The target is the phosphocarrier protein HPr.

Target sequence: MKIRLNDSTDATEIVSIANRFKNCDIDAQFGRYVIDLKSILGVLSFGLPKDIDINIMGPEIDIEIFNKAIKKWRV

Starting antibody Fv, with heavy and light chains each numbered sequentially: VH: QVQLVQSGAEVKKPGASVKVSCKAFGYTFTKYVIHWVRQAPGQGLEWVGWIKPNSGNTNYAQKFQGRVTMTRDTSISTAYMELSRLRSDDTAVYYCARRVGMASPFDIWGQGTMVTVSS VL: DIQMTQSPSSVSASVGDRVTIACRASESIDVFLNWYQQRPGKAPQLLIYAADTLESGVPSRFSGSGSGTDFTLTINSLQPEDFATYYCQQNSVKSYTFGGGTKLEIK

Here is the predicted structure of the unmutated complex.
């Protein structure tokens, strides 16, 4: 899923959401750079605002719920 | 068929302990978190805690810290909840319920185990 | 802990009626809200998860809505089997709190 994060408020919120999914691996990617979406420092290192690709691996129901929770940032 | 089957009703005196079992059928026990929820007669649902069957890691509601112990035996796909120093207000139906991940709902519930604490 | 407030605590209704049950969280829980149905003498059963997604096998007369702090369960065209107690539950934080329940009774 491709999303847009505009500022550090968005970064803080999405990192908080991601940290609820402890049984999932959640990667944020921009170009060749891949970081853990659970890391606030990782997300901020992209330089916001930025369009980033989110990839989640884990239980199907958790993937469904996660995608719903981040839908407000979808581009 | 996926189901959780719990041990039978218990009658206990104040100060005793109770251990309730919850056996899983029809799915891979170690892939799902087991939650414990209780319901006093005529009252609502109250979360007690969870156990991750794979690791044995637990998390207890603050109210039950120091009185509850959750364990499991993966060889028989069974989770346990032990509550100590029982009081009359621990009288309730105790349910086990499963969830896939920490953000998921409780999709399968056991039938409940009535625990009565009376002198 | 996040407190969950349900209203009303009970409601009387007839078969065929539309019923709405409210659930309010003491702080934002985004979409991390579930609804359960409990028939007398039975374990709770999942109806709705993630605020508005129906569990498999749940009739389409049930619907959920809301995000943040205010959530609603709606039952269109009540059936006899719908007379039960309904609970909302938050799971947005490590504590898993339930609303106080709404008992739906036949008028």
């Amino acid at each position: 899923m491709k999303i847009r994060l505009n500022d550090s408020t968005d970064a803080t919120e999405i990192v908080s959401i991601a940290n609820r999914f402890k049984n999932c691996d959640i990667d944020a990617q921009f170009g060749r750079y891949v970081i853990d979406l659970k890391s606030i420092l990782g997300v901020l290192s992209f330089g916001l605002p930025k369009d980033i690709d989110i990839n989640i691996m884990g239980p199907e129901i958790d993937i469904e719920i996660f995608n719903k929770a981040i839908k407000k940032w979808r581009v | 068929q996926v189901q959780l089957v719990q041990s039978g009703a218990e009658v206990k005196k104040p100060g005793a302990s109770v251990k309730v079992s919850c056996k899983a059928f029809g799915y891979t026990f170690t892939k799902y978190v087991i939650h414990w929820v209780r319901q006093a007669p005529g009252q609502g649902l109250e979360w007690v805690g969870w156990i991750k069957p794979n690791s044995g890691n637990t998390n207890y509601a603050q109210k039950f810290q120091g009185r509850v112990t959750m364990t499991r035996d993966t060889s028989i796909s069974t989770a346990y909840m032990e509550l100590s120093r029982l009081r009359s207000d621990d009288t309730a139906v105790y349910y086990c319920a499963r969830r896939v991940g920490m953000a998921s709902p409780f999709d399968i519930w056991g039938q409940g185990t009535m625990v009565t604490v009376s002198s | 802990d996040i407190q969950m407030t349900q209203s009303p605590s009970s409601v009387s209704a007839s078969v065929g009626d539309r019923v709405t049950i409210a659930c309010r969280a003491s702080e934002s829980i985004d979409v991390f809200l579930n609804w359960y149905q409990q028939r007398p003498g039975k374990a709770p059963q999942l109806l709705i998860y993630a605020a508005d997604t129906l569990e498999s096998g749940v009739p389409s007369r049930f619907s959920g809505s809301g995000s943040g702090t205010d959530f609603t369960l709606t039952i269109n065209s009540l059936q006899p089997e719908d007379f039960a107690t309904y609970y909302c539950q938050q799971n947005s934080v490590k504590s898993y709190t339930f609303g106080g329940g709404t008992k739906l009774e036949i008028k």

All structures and effects on binding are computational predictions, not measurements.

## Variant 1

For the heavy Lys52Tyr/Gly101Asn and light Ala50Glu variant, predicted binding deteriorates sharply. In the starting design, heavy Lys52 grazes target Asn23, heavy Gly101 lies just within reach of target Asn23 and Asp62, and light Ala50 rests against target Ile65 and Lys68. The variant cannot be placed reliably, so its contacts are unknown. Crowding where two very small residues grow is plausible, but no mutation is isolated. The starting sequence remains the working design.

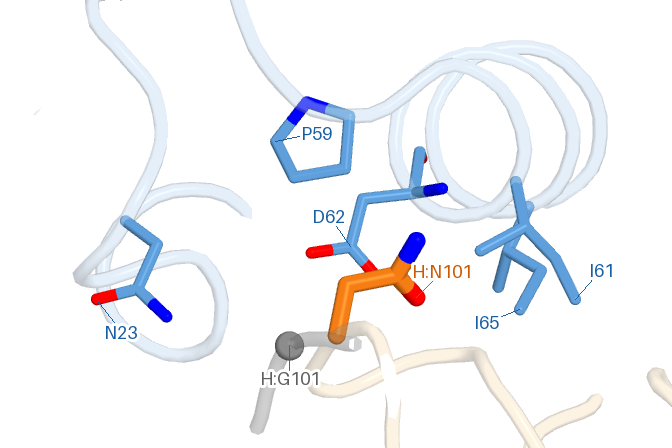
Heavy Gly101Asn overlaid on the starting pose, with the old residue gray, the new one orange, and target Asn23, Pro59, Ile61, Asp62 and Ile65 blue. Dashes in these pictures mark polar contacts in a single prediction; the discussion ignores those that don't recur across predictions.

## Variant 2

Given heavy Ser104Arg and light Ser92Gly, computed binding drops. Before mutation, heavy Ser104 hydrogen-bonds to target Asp62, and light Ser92 makes a backbone hydrogen bond with target Arg20. No dependable complex emerges afterward. Arginine may be too long for its site despite the nearby acid, or glycine may loosen the light CDR3 loop. Neither is kept.

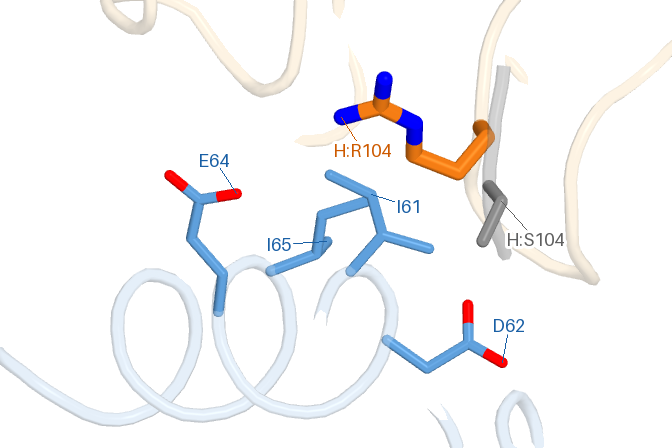
Heavy Ser104Arg with target Ile61, Asp62, Glu64 and Ile65.

## Variant 3

After light Lys94Asp, the binder is predicted to hold the target more tightly than the working design does. Neither residue makes a persistent target contact, so direct contacts do not explain the gain. Reversing the charge in light CDR3 may suit the basic target patch formed by Arg20 and Lys22. The mutation enters the working design.

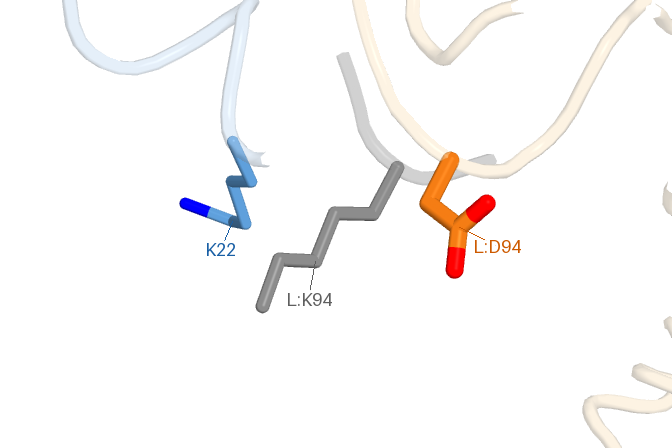
Light Lys94Asp with target Lys22.

## Variant 4

Light Thr53Ser/Val93Thr gives a better predicted binder. Light Ser53 preserves the hydrogen bond to target Lys68, while light Thr93 gives up valine's marginal contact with target Arg20. Elsewhere, heavy Val100 gains packing against target Pro59, and heavy Met102 loses its packing on target Asn23 and its backbone hydrogen bond with target Asp62. These mixed changes offer no clear cause. Both mutations are carried forward.

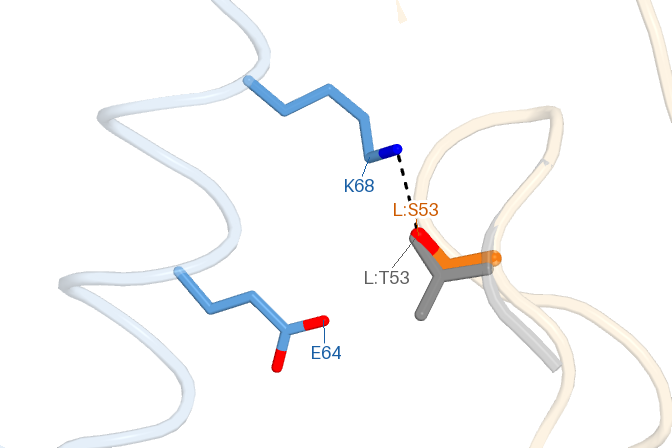
Light Thr53Ser with target Glu64 and Lys68.

## Variant 5

Should the binder carry heavy Met102Leu and light Thr93Ser, its affinity is expected to fall. Heavy Met102 lies against target Arg20 and Lys22. Leucine retains the Arg20 packing and adds a backbone hydrogen bond there, but loses Lys22, while light Ser93 gains only a glancing contact with target Arg20. The lost packing may contribute, although the two mutations cannot be separated. The working design is unchanged.

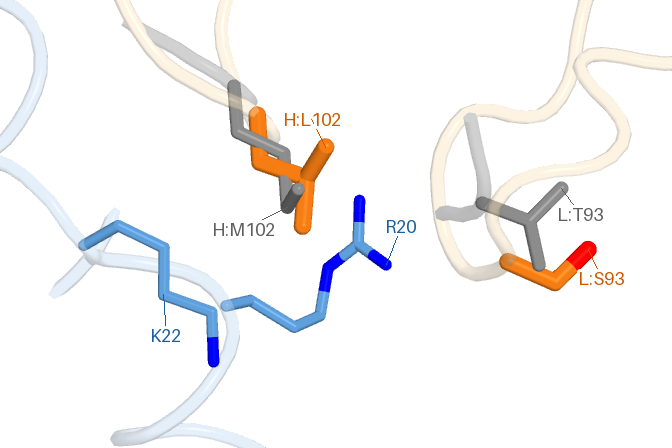
Heavy Met102Leu and light Thr93Ser with target Arg20 and Lys22.

## Variant 6

Heavy Met102Leu with light Ser92Tyr strongly disfavors modelled binding. Packing by heavy residue 102 shifts from target Arg20 and Lys22 to Lys22 and Asn23. Light Tyr92 forms a backbone hydrogen bond with target Arg20, which serine only brushes in the working design. Light Phe32 gains contact with target Ala69, but heavy Val100 loses its packing on target Pro59. The bulky tyrosine may displace heavy CDR3 from its position around target Arg20. The pair is discarded.

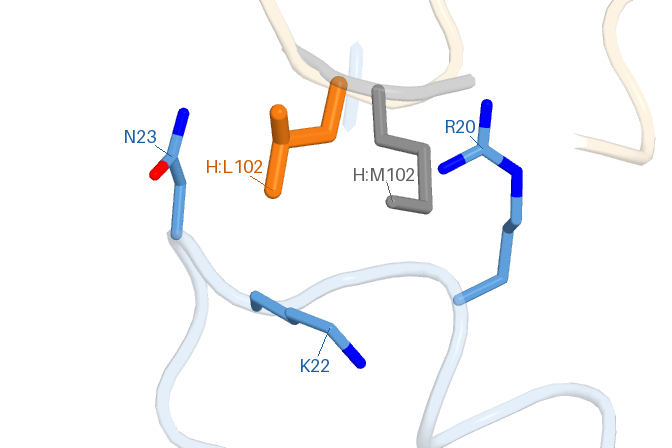
Heavy Met102Leu with target Arg20, Lys22 and Asn23.

## Variant 7

For the heavy Ala103Leu and light Ala50Glu variant, predicted binding deteriorates greatly. Heavy Ala103 originally sits against target Phe21, and light Ala50 against target Ile65 and Lys68; the variant has no trustworthy pose. Both variants containing light Glu50 share this result, suggesting that a carboxylate fits poorly beside target Ile65 even with a lysine nearby, though it is accompanied by other mutations each time. Both alanines stay.

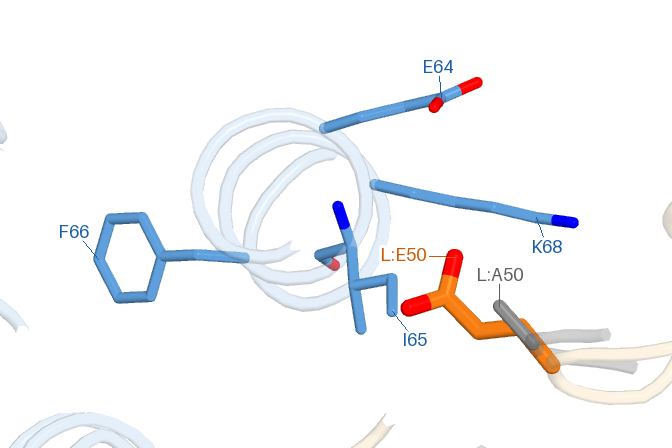
Light Ala50Glu with target Glu64, Ile65, Phe66 and Lys68.

## Variant 8

Given light Asp30Asn/Ser92Lys, computed binding rises markedly. Light Asp30 lies close to the like-charged target Glu13, whereas neutral Asn30 packs against target Ala69 and hydrogen-bonds to its backbone. Light Lys92 turns a faint contact with target Arg20 into a backbone hydrogen bond. Heavy Pro105 also gains packing on target Ile61, and light Phe32 on target Ala69. Relief of charge repulsion is a reasonable explanation, but the credit belongs to the pair, and both join the working design.

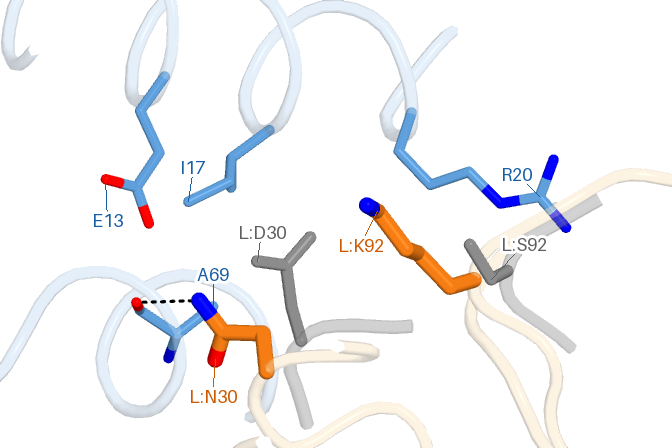
Light Asp30Asn/Ser92Lys with target Glu13, Ile17, Arg20 and Ala69.

## Variant 9

After heavy Ala103Pro and light Ser53Lys, the binder is predicted to hold the target far more loosely than the working design does. Light Ser53 hydrogen-bonds to target Glu64 and Lys68, whereas lysine merely leans on Glu64. Heavy Pro103 keeps target Phe21 and adds Arg20, and heavy Val100 gains packing on target Ile61. However, backbone hydrogen bonds disappear between heavy Met102 and target Arg20, and between light Ala50 and target Lys68. The added packing apparently fails to repay the lost polar contacts, and neither mutation is retained.

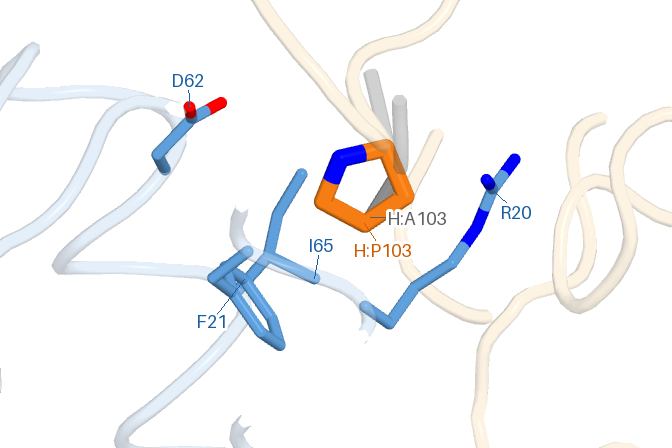
Heavy Ala103Pro with target Arg20, Phe21, Asp62 and Ile65.

## Variant 10

Heavy Val100Gln with light Val31Trp gives a much worse predicted binder. Heavy Val100 only skims target Asn23 and Ile61, while glutamine makes a backbone hydrogen bond with Asn23 and packs against target Pro59. Light Val31 contacts target Lys68 and Ala69, but tryptophan keeps only Lys68. The indole may be too large to settle against this helix, or glutamine too polar for its neighbors. The working design stands.

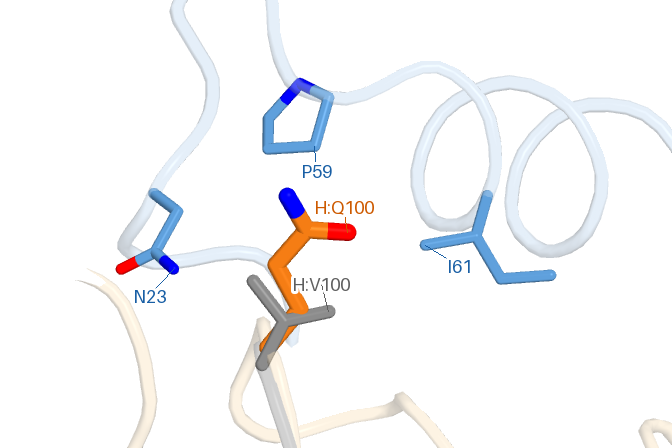
Heavy Val100Gln with target Asn23, Pro59 and Ile61.

## Variant 11

Should the binder carry heavy Val100Leu/Met102Leu/Ser104Thr, its affinity is expected to rise. Heavy Leu100 gains the same contacts with target Asn23 and Pro59 as glutamine, using a nonpolar side chain. Heavy Leu102 preserves methionine's backbone hydrogen bond with target Arg20 and, unlike in variants 5 and 6, packs against both Arg20 and Lys22. Heavy Thr104 exchanges a hydrogen bond to target Asp62 for packing on target Ile61, which heavy Pro105 relinquishes. The loop as a whole may achieve a better hydrophobic fit. All three mutations are carried forward.

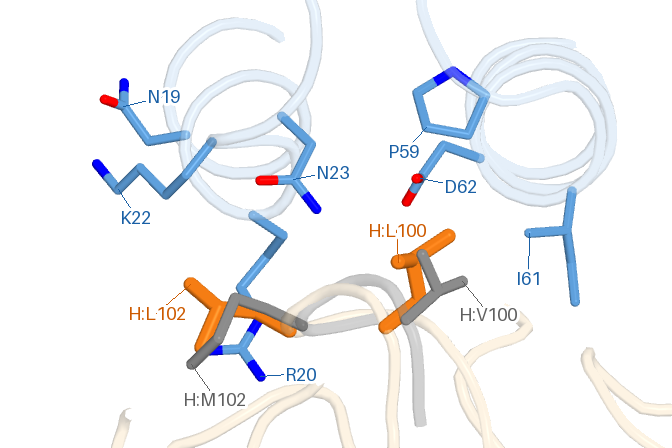
Heavy Val100Leu/Met102Leu with target residues including Arg20, Lys22, Asn23, Pro59 and Ile61.

## Variant 12

Light Phe32Pro/Ser53Thr strongly disfavors modelled binding. In the working design, light Phe32 spans target Phe21, Ile65 and Ala69, and light Ser53 hydrogen-bonds to target Glu64 and Lys68. The variant's binding position is unresolved. Because light Thr53 is compatible with the starting interface, suspicion falls mainly on proline, which removes the aromatic ring and constrains the backbone. Both mutations are dropped.

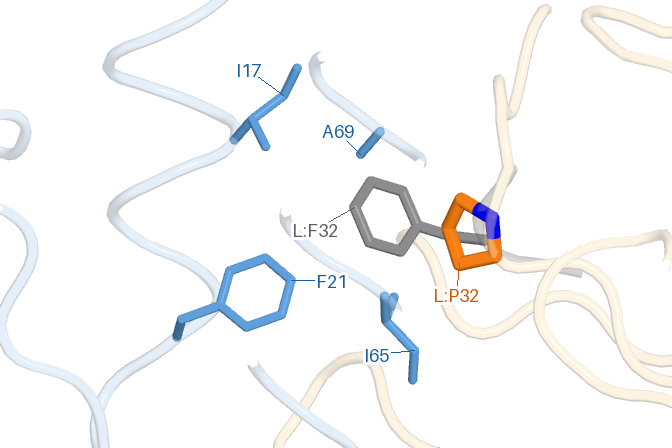
Light Phe32Pro with target Ile17, Phe21, Ile65 and Ala69.

## Variant 13

For the light Lys92Trp/Thr93Glu variant, predicted binding deteriorates steeply. Light Trp92 maintains the backbone hydrogen bond with target Arg20 and adds packing on target Ile17 and Arg20, while light residue 93 remains at the fringe of that arginine. However, a salt bridge that light Asp94 makes with target Arg20 in the working design is lost, as is the packing of heavy Leu100 on target Pro59. These losses may outweigh the new aromatic contact. The variant is set aside.

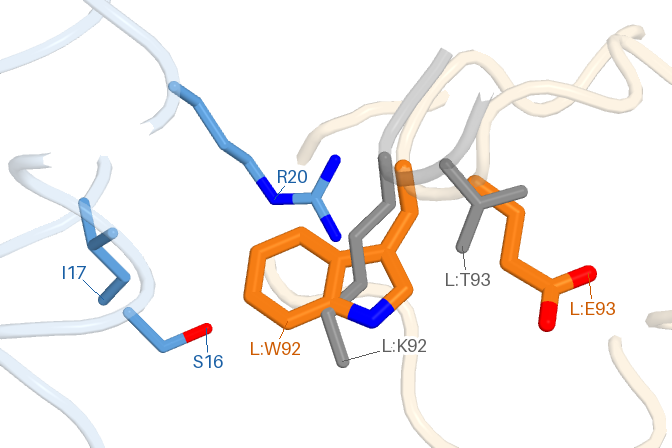
Light Lys92Trp/Thr93Glu with target Ser16, Ile17 and Arg20.

## Variant 14

Given heavy Thr104Ile and light Ser95Asn, computed binding drops sharply. Heavy residue 104 rests on target Ile61 in both designs, and light residue 95 has no stable target contact in either, so local contacts explain little. Heavy Leu100 loses its packing on target Pro59, and light Tyr49 on target Glu64, possibly reflecting a shift in how the binder sits. Neither mutation is adopted.

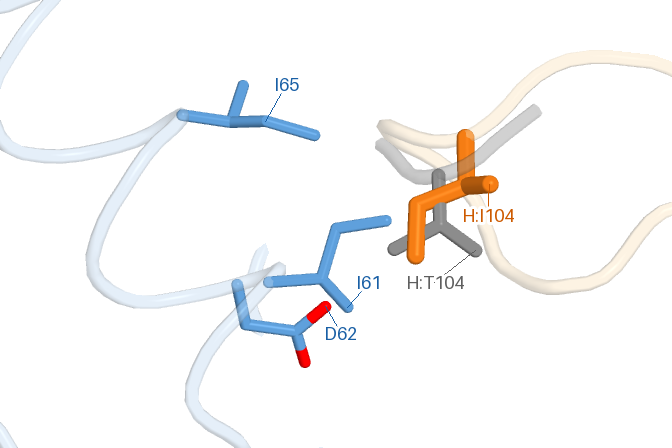
Heavy Thr104Ile with target Ile61, Asp62 and Ile65.

## Variant 15

After heavy Leu102Tyr/Ala103Tyr and light Tyr49Trp, the binder is predicted to hold the target much more loosely than the working design does. Heavy Tyr102 still packs against target Arg20 but loses the backbone hydrogen bond and the contact with target Lys22. Heavy Tyr103 reaches target Arg20 as well as Phe21. In the framework, light Trp49 keeps the packing on target Ile61, Glu64 and Ile65 without tyrosine's hydrogen bond to Glu64. Heavy Leu100, light Phe32 and light Ala50 lose packing on target Pro59, Phe21 and Ile65, respectively, suggesting that the larger rings wedge the surfaces apart. None is kept.

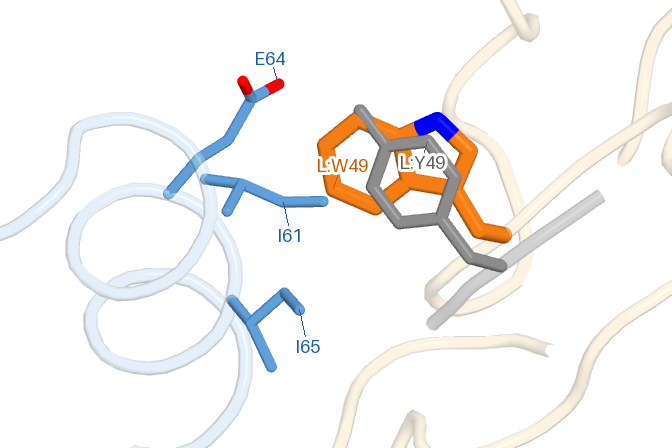
Light Tyr49Trp with target Ile61, Glu64 and Ile65.

## Final design

The best design overall is variant 11, which has a confidently modelled interface and is predicted to bind far better than the start. It carries heavy Val100Leu/Met102Leu/Ser104Thr and light Asp30Asn/Thr53Ser/Ser92Lys/Val93Thr/Lys94Asp.

Final sequence: VH: QVQLVQSGAEVKKPGASVKVSCKAFGYTFTKYVIHWVRQAPGQGLEWVGWIKPNSGNTNYAQKFQGRVTMTRDTSISTAYMELSRLRSDDTAVYYCARRLGLATPFDIWGQGTMVTVSS VL: DIQMTQSPSSVSASVGDRVTIACRASESINVFLNWYQQRPGKAPQLLIYAADSLESGVPSRFSGSGSGTDFTLTINSLQPEDFATYYCQQNKTDSYTFGGGTKLEIK

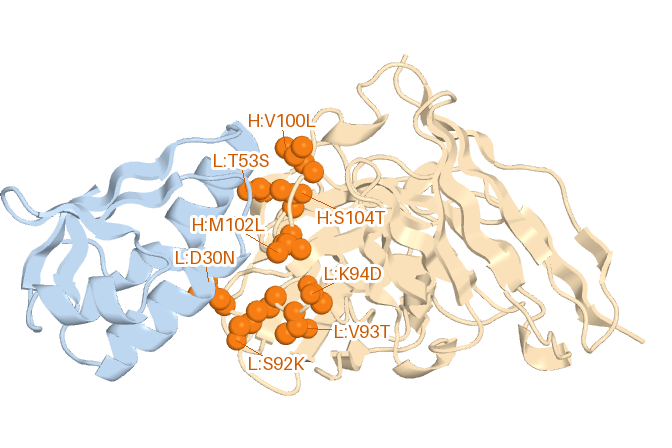
The final complex, with the target pale blue, the binder pale orange, and side chains that differ from the start as orange spheres.

## What the predictions favor

The predictions favor a closely fitted nonpolar center over target Phe21, Ile61, Ile65 and Ala69. Light Phe32 and Tyr49 supply the aromatic rings, with compact residues at light 31 and 50 and heavy 103 and 104. Beside this center, leucines at heavy 100 and 102 reach target Pro59, Arg20 and Lys22 while making backbone hydrogen bonds.

Around the edge, the favored residues complement the target's charges. Light 30 is a neutral amide near target Glu13, light Asp52 pairs with target Lys68, and a small hydroxyl side chain at light 53 bridges target Glu64 and Lys68. Target Arg20 takes a salt bridge from light Asp94 and makes backbone hydrogen bonds with heavy Leu102 and light Asn91 and Lys92.

The predictions disfavor variants with added aromatic bulk at light 31, 49 or 92 or heavy 102, a replacement for heavy Ala103, arginine or isoleucine at heavy 104, glutamate at light 50, lysine at light 53, or proline at light 32. Only light Lys94Asp is tested alone, so the other preferences are inferred from combinations. Across these variants, a new contact at the mutated position is a poor guide by itself, and needs weighing against what the rest of the interface loses.